Designing an antibody Fv against a bacterial winged helix-turn-helix protein

The target is a bacterial winged helix-turn-helix domain-containing protein: MEESKMAKRVNLTLEEQIGFSAGEIYNYLHQNGTTSFAKMKKELDLKGNFADLGLGWLARENKVEIEQKGPAVKVSLK

The starting Fv, numbered sequentially along each chain: VH: QVQLVQSGAEVKKPGSSVKVSCKASGYYFTSYNMNWVRQAPGQGLEWMGEIDPRKGDTYYNEKFKAKATITADKSTSTAYMELSSLRSEDTAVYYCARDTFLPFYHLDYWGQGTTVTVSS VL: DIQMTQSPSSLSASVGDRVTITCRASQDISKNLNWYQQKPGKAPKLLIYYANYLESGVPSRFSGSGSGTDFTFTISSLQPEDIATYFCQQSDSLPYTFGGGTKVEIK

Backbone model:
Amino acid sequence: MEESKMAKRVNLTLEEQIGFSAGEIYNYLHQNGTTSFAKMKKELDLKGNFADLGLGWLARENKVEIEQKGPAVKVSLK
Amino acid sequence: QVQLVQSGAEVKKPGSSVKVSCKASGYYFTSYNMNWVRQAPGQGLEWMGEIDPRKGDTYYNEKFKAKATITADKSTSTAYMELSSLRSEDTAVYYCARDTFLPFYHLDYWGQGTTVTVSS
Amino acid sequence: DIQMTQSPSSLSASVGDRVTITCRASQDISKNLNWYQQKPGKAPKLLIYYANYLESGVPSRFSGSGSGTDFTFTISSLQPEDIATYFCQQSDSLPYTFGGGTKVEIK
């Protein structure tokens, strides 16, 4: 059977979108090290609250450290 | 703010090549695919292809597969499209556009366009 | 490739009129249909994604509807600044494809 030259785009479920957002945060931290959460959210430019949801996902998996330094929230990989 | 700033207009002779750049700022470049779309004078829009700038993976519209080469440089947050063996029918405005899929696929930010004119 | 048939190719209307543009896909694309506005000499601008979601900062007079193969874009009350060409685009499959465009003018 010959392959079609079209490629289907499959939309993510909400749960998959949260998981993807967690992956983007993980990749960002792996590349950039410890960073402020505010800076990371602005640079990732994810719609709505997906960055917050993704951070929560990573925190539940015990993959990040979250530290309040005065008004700033710092995030790093464990 | 998200910006996509493209290189300036080009006038080229048939048979030559051109490399158009698209400099991204205001967002994390590797988190979004970059797309290229062309618009010939007085015509509609044609999607040419995309690149995942994190992995360098590309997907081309078959119509442009032998014409265009799409690349990205993560260190400068810049995508490129090179057009080879230029002909008069390649005269068009070429746009870069950021693709997002959260929650659905759409081209949410566009560069200002680069006019390529091919004349003998 | 998925063909996108857009109609009308042009229209002329008065300020305040309701404007309707249609787009038909050659196969079922679910709601994977976006609408763009392009003013002369400018890049396209996203207005609506996933058939009926309004992009941030876009005035509420713009709306979209439809699913499957038949889609509608509406300007509820045409304003002078809405003079532009409007394009639909399917994002169901690569290559992405655009409708032929609808040029909207004020008479």
């Amino acid at each position: 059977m010959e392959e079609s030259k079209m490629a289907k785009r499959v939309n993510l479920t909400l749960e998959e979108q949260i998981g993807f957002s967690a992956g983007e945060i993980y990749n960002y931290l792996h590349q950039n090290g410890t960073t402020s959460f505010a800076k990371m959210k602005k640079e990732l430019d994810l719609k709505g609250n997906f960055a917050d949801l993704g951070l929560g996902w990573l925190a539940r998996e015990n993959k990040v450290e979250i530290e309040q330094k005065g008004p700033a929230v710092k995030v790093s990989l464990k | 703010q998200v910006q996509l700033v493209q290189s300036g207009a080009e006038v080229k002779k048939p048979g030559s090549s051109v490399k158009v750049s698209c400099k991204a700022s205001g967002y994390y470049f590797t988190s979004y695919n970059m797309n290229w779309v062309r618009q010939a004078p007085g015509q509609g829009l044609e999607w040419m292809g995309e690149i995942d700038p994190r992995k360098g993976d590309t997907y081309y519209n078959e119509k442009f597969k032998a014409k265009a080469t799409i690349t990205a440089d993560k260190s400068t947050s810049t995508a490129y499209m090179e057009l080879s063996s230029l002909r008069s029918e390649d005269t068009a405005v070429y746009y870069c556009a950021r693709d997002t899929f959260l929650p659905f696929y759409h081209l949410d930010y566009w560069g200002q366009g680069t006019t390529v004119t091919v004349s003998s | 490739d998925i063909q996108m048939t857009q109609s009308p190719s042009s229209l002329s209307a008065s300020v305040g009129d309701r404007v309707t543009i249609t787009c038909r896909a050659s196969q079922d694309i679910s709601k994977n249909l976006n609408w763009y506005q392009q003013k002369p000499g400018k890049a396209p601008k996203l207005l609506i994604y996933y058939a009926n979601y309004l992009e941030s900062g876009v005035p509420s007079r713009f709306s979209g509807s439809g699913s499957g193969t038949d889609f509608t874009f509406t300007i509820s009350s045409l304003q002078p600044e809405d003079i532009a060409t409007y394009f639909c685009q399917q994002s169901d499959s690569l290559p992405y494809t655009f409708g032929g465009g609808t040029k909207v003018e004020i008479k």

All structures here are computer models, and all binding outcomes are predictions drawn from them rather than measurements.

The first mutant, VH Y27F, ties with the starting design in the prediction. Tyrosine and phenylalanine both just graze target E43 and D45, so the hydroxyl appears to contribute little. The starting design remains the running best.

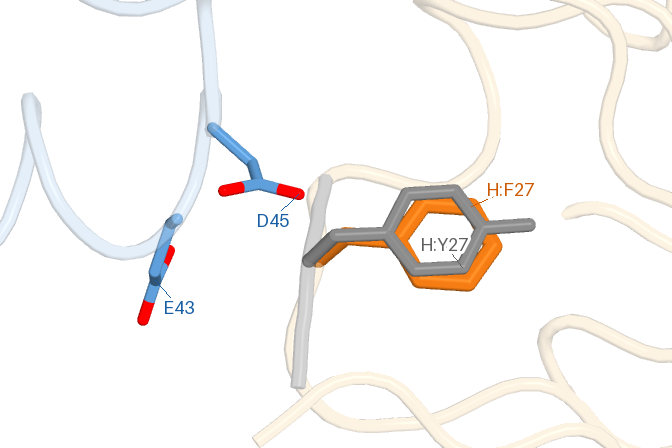
VH Y27F beside target E43 and D45, with the old side chain in gray, the new one in orange and target residues in blue. Dashes in these pictures mark polar contacts in a single prediction; some don't hold up in repeat predictions, and the text doesn't count them.

VH Y27K + VH S31E + VL N32D + VL Y49F is strongly disfavored by the calculation and is dropped. The model cannot place it reliably, so only the old contacts offer clues. VH S31 hydrogen-bonds to target E24, and a glutamate there could be repelled. The mutant also alters VL N32, which hydrogen-bonds to target N11, and VL Y49, which rests against target K47.

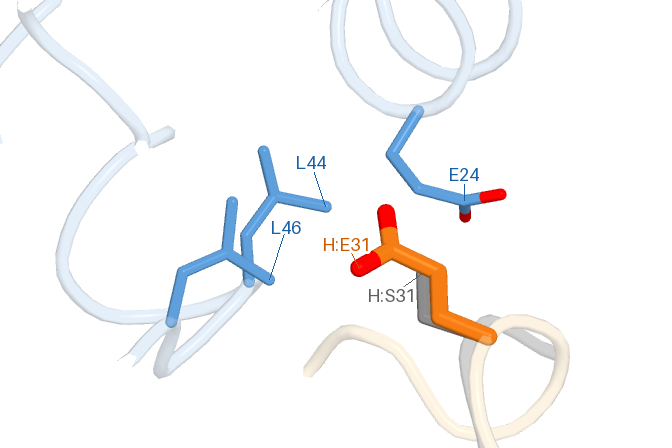
VH S31E laid onto the earlier pose, near target E24, L44 and L46.

VH E50Y + VH R54N + VH D99E + VL Q27Y comes out ahead in the prediction and becomes the running best. At target R9, VH Y50 replaces a salt bridge with a hydrogen bond and packing, while VH E99 keeps the bridge that aspartate made. VH N54 gives up a salt bridge to target E24, and VL Y27 has no lasting contact. Elsewhere, VH D108 gains a bridge to target K47. No single substitution can take the credit.

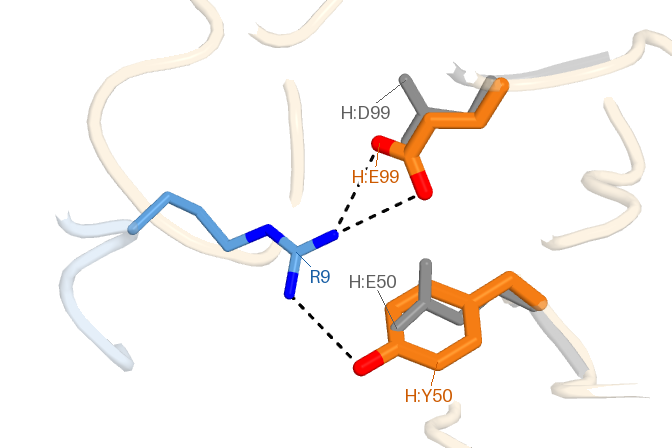
VH E50Y and VH D99E around target R9.

With VH S31A + VH Y50E + VH N54R, computed binding goes up, and this mutant takes over as the running best. The two reversions restore salt bridges from VH E50 to target R9 and from VH R54 to target E24, while alanine at VH 31 gives up serine's hydrogen bond to E24. VH H106 now hydrogen-bonds to target K47 as the VH D108 bridge disappears, and VH Y28 bonds to the backbone of target N27. The restored charge pairs plausibly help, though they are not tested apart from S31A.

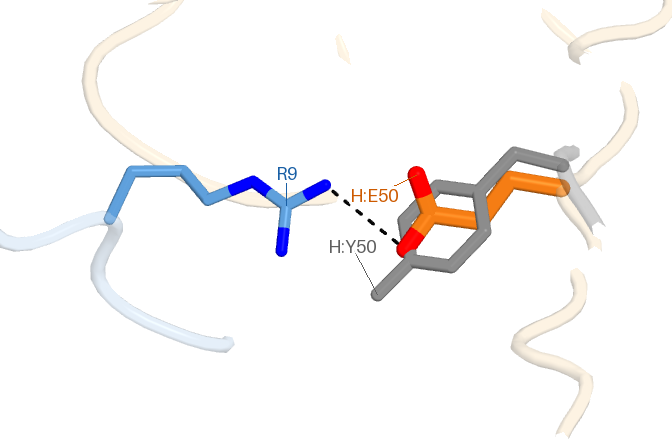
VH Y50E next to target R9.

VH F101W + VH P103F + VH F104Q + VL Y96R falls far behind in the prediction, with no trustworthy bound structure. In the running best, VH F101 sits against target L12 and F20, VH P103 against K47 and VH F104 against N11. Bulkier rings and the loss of proline may distort this CDR-H3 loop. Arginine at VL 96 would also put a positive charge beside target R9, where tyrosine makes a hydrogen bond.

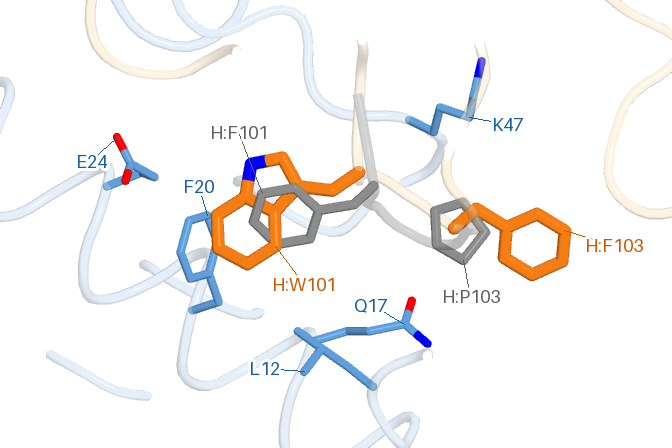
VH F101W and VH P103F laid onto the earlier pose, with target L12, Q17, F20, E24 and K47.

VH Y27T is computed to be highly unfavorable. Threonine brushes target E43 much as tyrosine does, but nearby VH Y32 loses its packing against target L44. Since phenylalanine was tolerated here, the likely explanation is that an aromatic ring supports the shape of CDR-H1 and positions its neighbors.

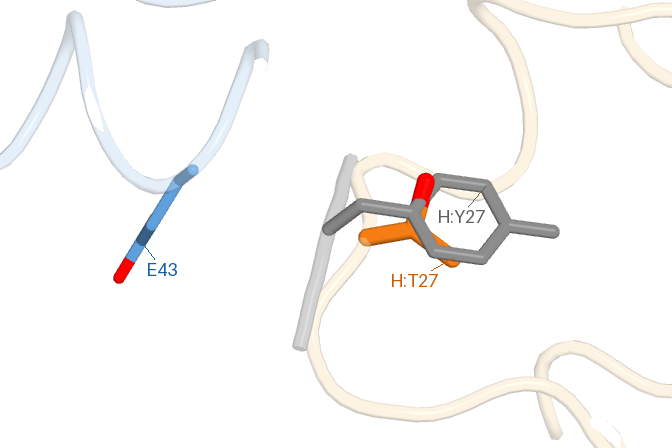
VH Y27T near target E43.

VH Y109S leaves computed binding about where it was, and the running best stands. The tyrosine only skims target D45, and serine makes no steady contact. This peripheral ring seems to be dispensable.

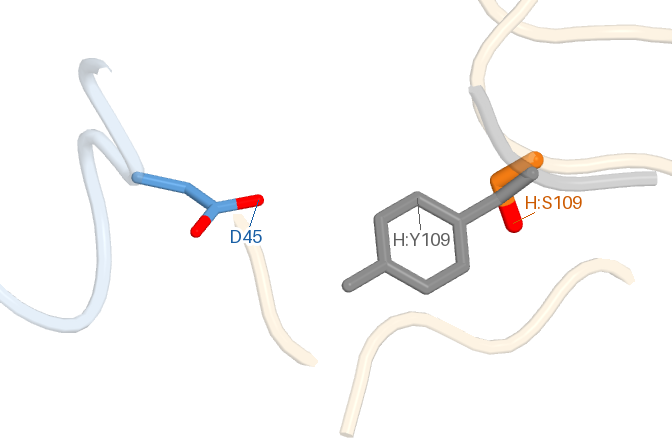
VH Y109S near target D45.

Computed binding goes down with VH H106N, so histidine stays. It both hydrogen-bonds to target K47 and packs against it, whereas the smaller asparagine hardly reaches the lysine, which probably explains the loss. Elsewhere, the VH P103 backbone gains a hydrogen bond to target Q17, and VH Y28 loses its bond to target N27.

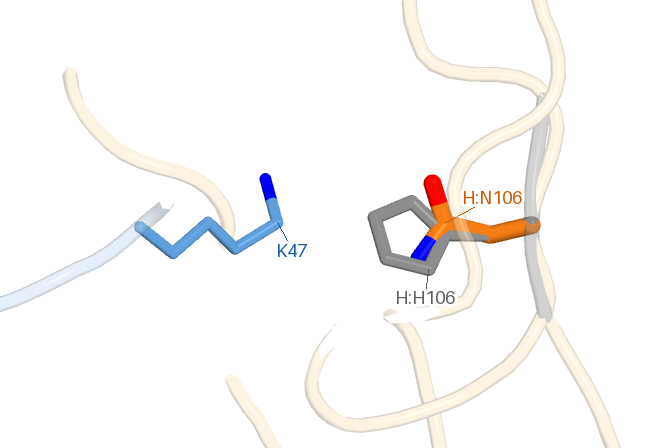
VH H106N beside target K47.

VH F101L is favored by the calculation and becomes the running best. Leucine covers the same hydrophobic residues as phenylalanine, target L12 and F20, and its smaller, more flexible side chain may fit them more comfortably. The VH P103 bond to target Q17 appears and the VH Y28 bond to target N27 goes. That same exchange accompanied the unfavorable H106N, so it cannot explain the gain by itself.

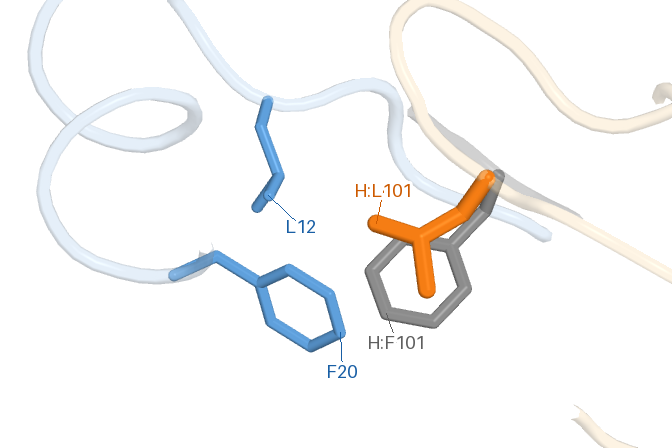
VH F101L against target L12 and F20.

VH L102N + VH F104S + VH Y109H + VL Y96D is far inferior by the score. VH L102 lies against target Q17, F20 and L46, but asparagine keeps only Q17 and picks up K47. VH S104 retains little of the ring's contact with target N11, VH H109 still just skims D45, and VH P103 loses its hold on Q17 and K47. VL D96 does form a salt bridge with target R9, but that apparently cannot make up for the lost packing.

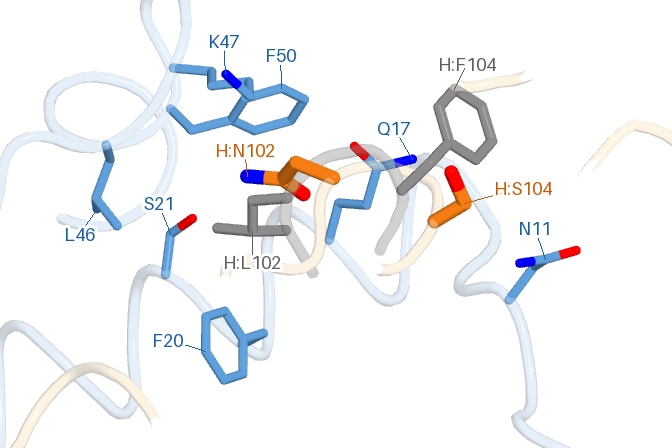
VH L102N and VH F104S among target N11, Q17, F20, L46 and K47.

The calculation heavily disfavors VH R54K + VH L102Y + VL N32T and finds no dependable binding mode. Lysine keeps the charge that pairs with target E24 but changes its geometry. Tyrosine may crowd the site by target F20 and L46, and threonine may be too short to keep the hydrogen bond from VL 32 to target N11. Any of these could be responsible.

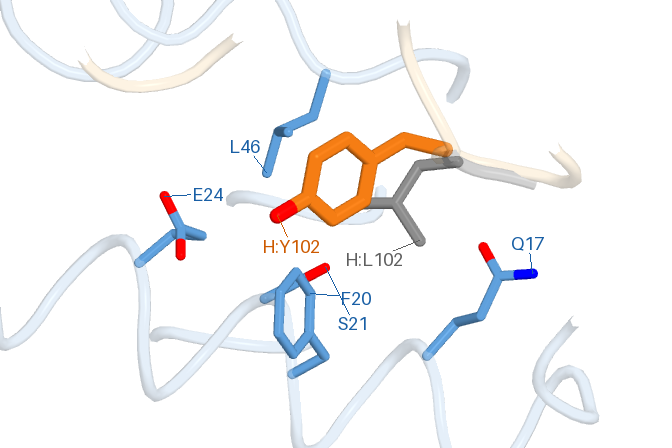
VH L102Y with target Q17, F20, S21, E24 and L46.

VH A31V + VH P103L + VL S91N + VL S93T comes out far behind in the prediction. The substituted sites do not explain why: VH V31 adds packing against target F20 and E24, VH L103 keeps proline's contacts with Q17, K47 and F50, and both VL positions stay marginal. The damage may be indirect. Although VH Y28 gains a hydrogen bond to target N32, packing is lost between VH Y32 and target L44, VL D92 and K8, and VL Y96 and R9.

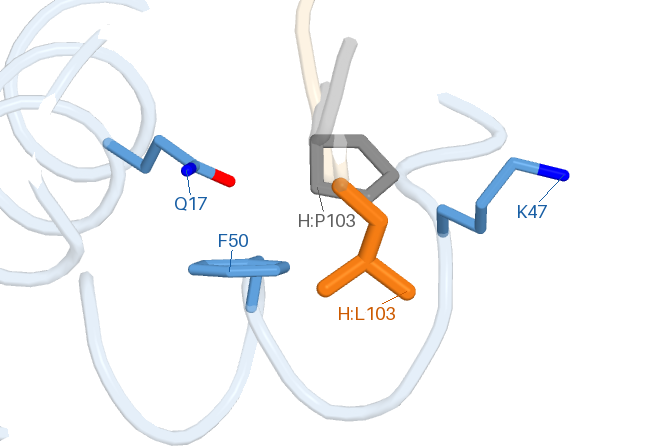
VH P103L beside target Q17, K47 and F50.

VL L94F is computed to be roughly neutral, so leucine is kept. Both residues make a backbone hydrogen bond with target A7 and lie against R9. The ring adds contact with A7 to no clear benefit, suggesting that either hydrophobic side chain will do.

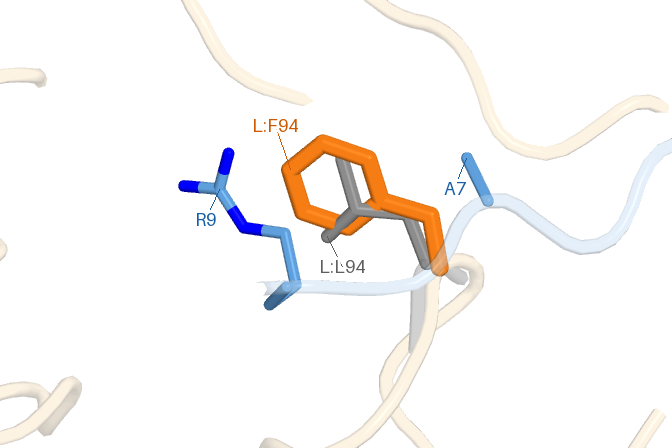
VL L94F next to target A7 and R9.

For VH Y27F + VH L102F + VL S91W + VL D92S, computed binding drops sharply and the placement on the target is uncertain. Y27F was harmless alone, which points toward the other substitutions. Serine at VL 92 cannot keep the salt bridge to target K8, while large rings at VH 102 and VL 91 may crowd the areas around target F20 and R9, respectively.

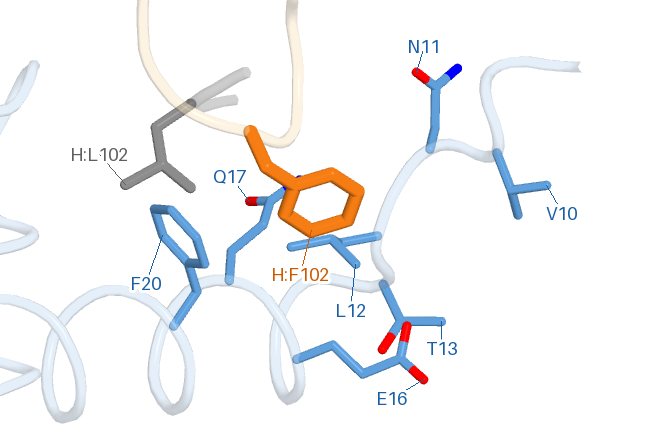
VH L102F laid onto the earlier pose, near target N11, L12, Q17 and F20.

VL D92E is strongly disfavored by the calculation. Glutamate preserves the salt bridge to target K8 and the backbone hydrogen bond with R9, but loses aspartate's packing against K8, while VL I2 gains contact with target M6. These modest changes only partly account for so large a drop. Side-chain length seems to matter here as well as charge.

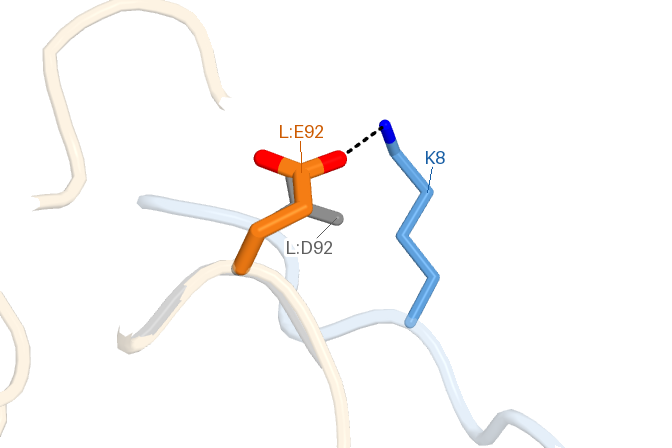
VL D92E beside target K8.

VH R98N + VH L102Y + VL Y27W + VL L94E is computed to be very unfavorable and yields no reliable complex. Asparagine removes the charge that VH R98 pairs with target D45, and an aromatic ring again replaces VH L102. Glutamate at VL 94 puts a charge where leucine lies along target R9. VL Y27 has no steady contact to lose.

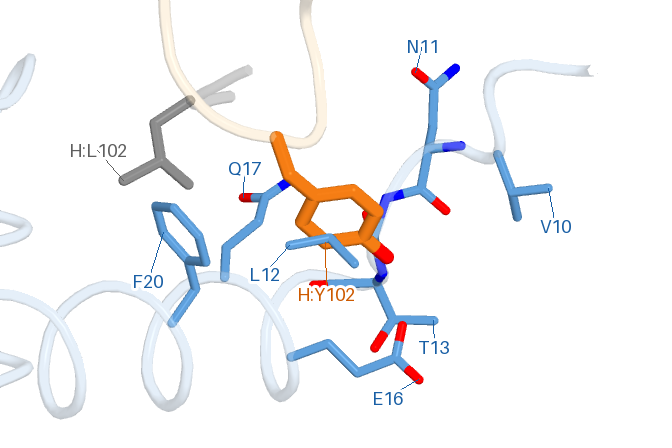
VH L102Y laid onto the earlier pose, near target N11, L12, Q17 and F20.

VH A31R + VL Y27W + VL N32T trails the running best by a wide margin in the prediction, and the model cannot settle on how it binds. Arginine might pair with target E24, but it may be too large for a spot where alanine lightly touches E24 and L44. VL N32T again puts the hydrogen bond to target N11 at risk.

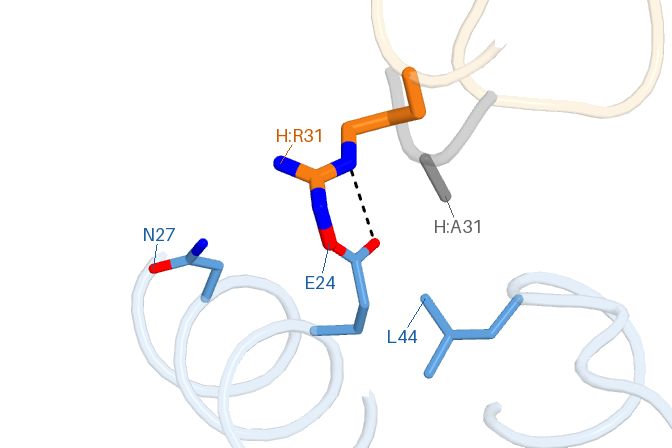
VH A31R with target E24, N27 and L44.

The best design overall carries VH S31A + VH D99E + VH F101L + VL Q27Y. It is predicted to bind far better than the starting Fv, with moderate confidence in the modeled interface.

Its sequence is: VH: QVQLVQSGAEVKKPGSSVKVSCKASGYYFTAYNMNWVRQAPGQGLEWMGEIDPRKGDTYYNEKFKAKATITADKSTSTAYMELSSLRSEDTAVYYCARETLLPFYHLDYWGQGTTVTVSS VL: DIQMTQSPSSLSASVGDRVTITCRASYDISKNLNWYQQKPGKAPKLLIYYANYLESGVPSRFSGSGSGTDFTFTISSLQPEDIATYFCQQSDSLPYTFGGGTKVEIK

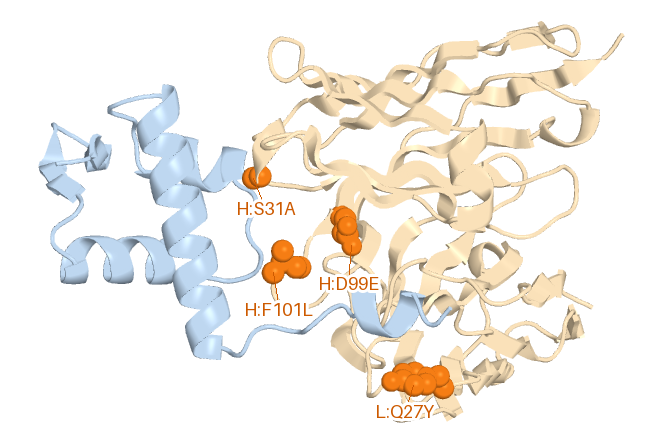
The final complex, with the target in pale blue, the binder in pale orange and the side chains that differ from the start as orange spheres.

The predictions favor a binder that meets this target's charges with well-fitted partners. Target R9 sits between the acidic VH E50 and E99, with VH Y105, VL L94 and VL Y96 packed around it. Target K8 is best served by aspartate at VL 92. Target E24 and D45 pair with VH R54 and R98, while target K47 takes VL E55 and a histidine at VH 106.

For the hydrophobic patch of target L12, F20 and L46, the models favor leucines at VH 101 and 102. Every mutant that replaces VH L102 fares far worse in the prediction, although each carries other substitutions too. VH F104 and VL N32 hold target N11. In CDR-H1, VH Y28 and Y32 engage target E43, L44 and D45, apparently supported by an aromatic residue at VH 27.

The calculations tolerate phenylalanine at VH 27 or VL 94 and serine at VH 109. They argue against removing the ring at VH 27, shrinking VH H106 or lengthening VL D92, and, less directly, against bulky or polar replacements for the CDR-H3 leucines and larger residues at VH 31.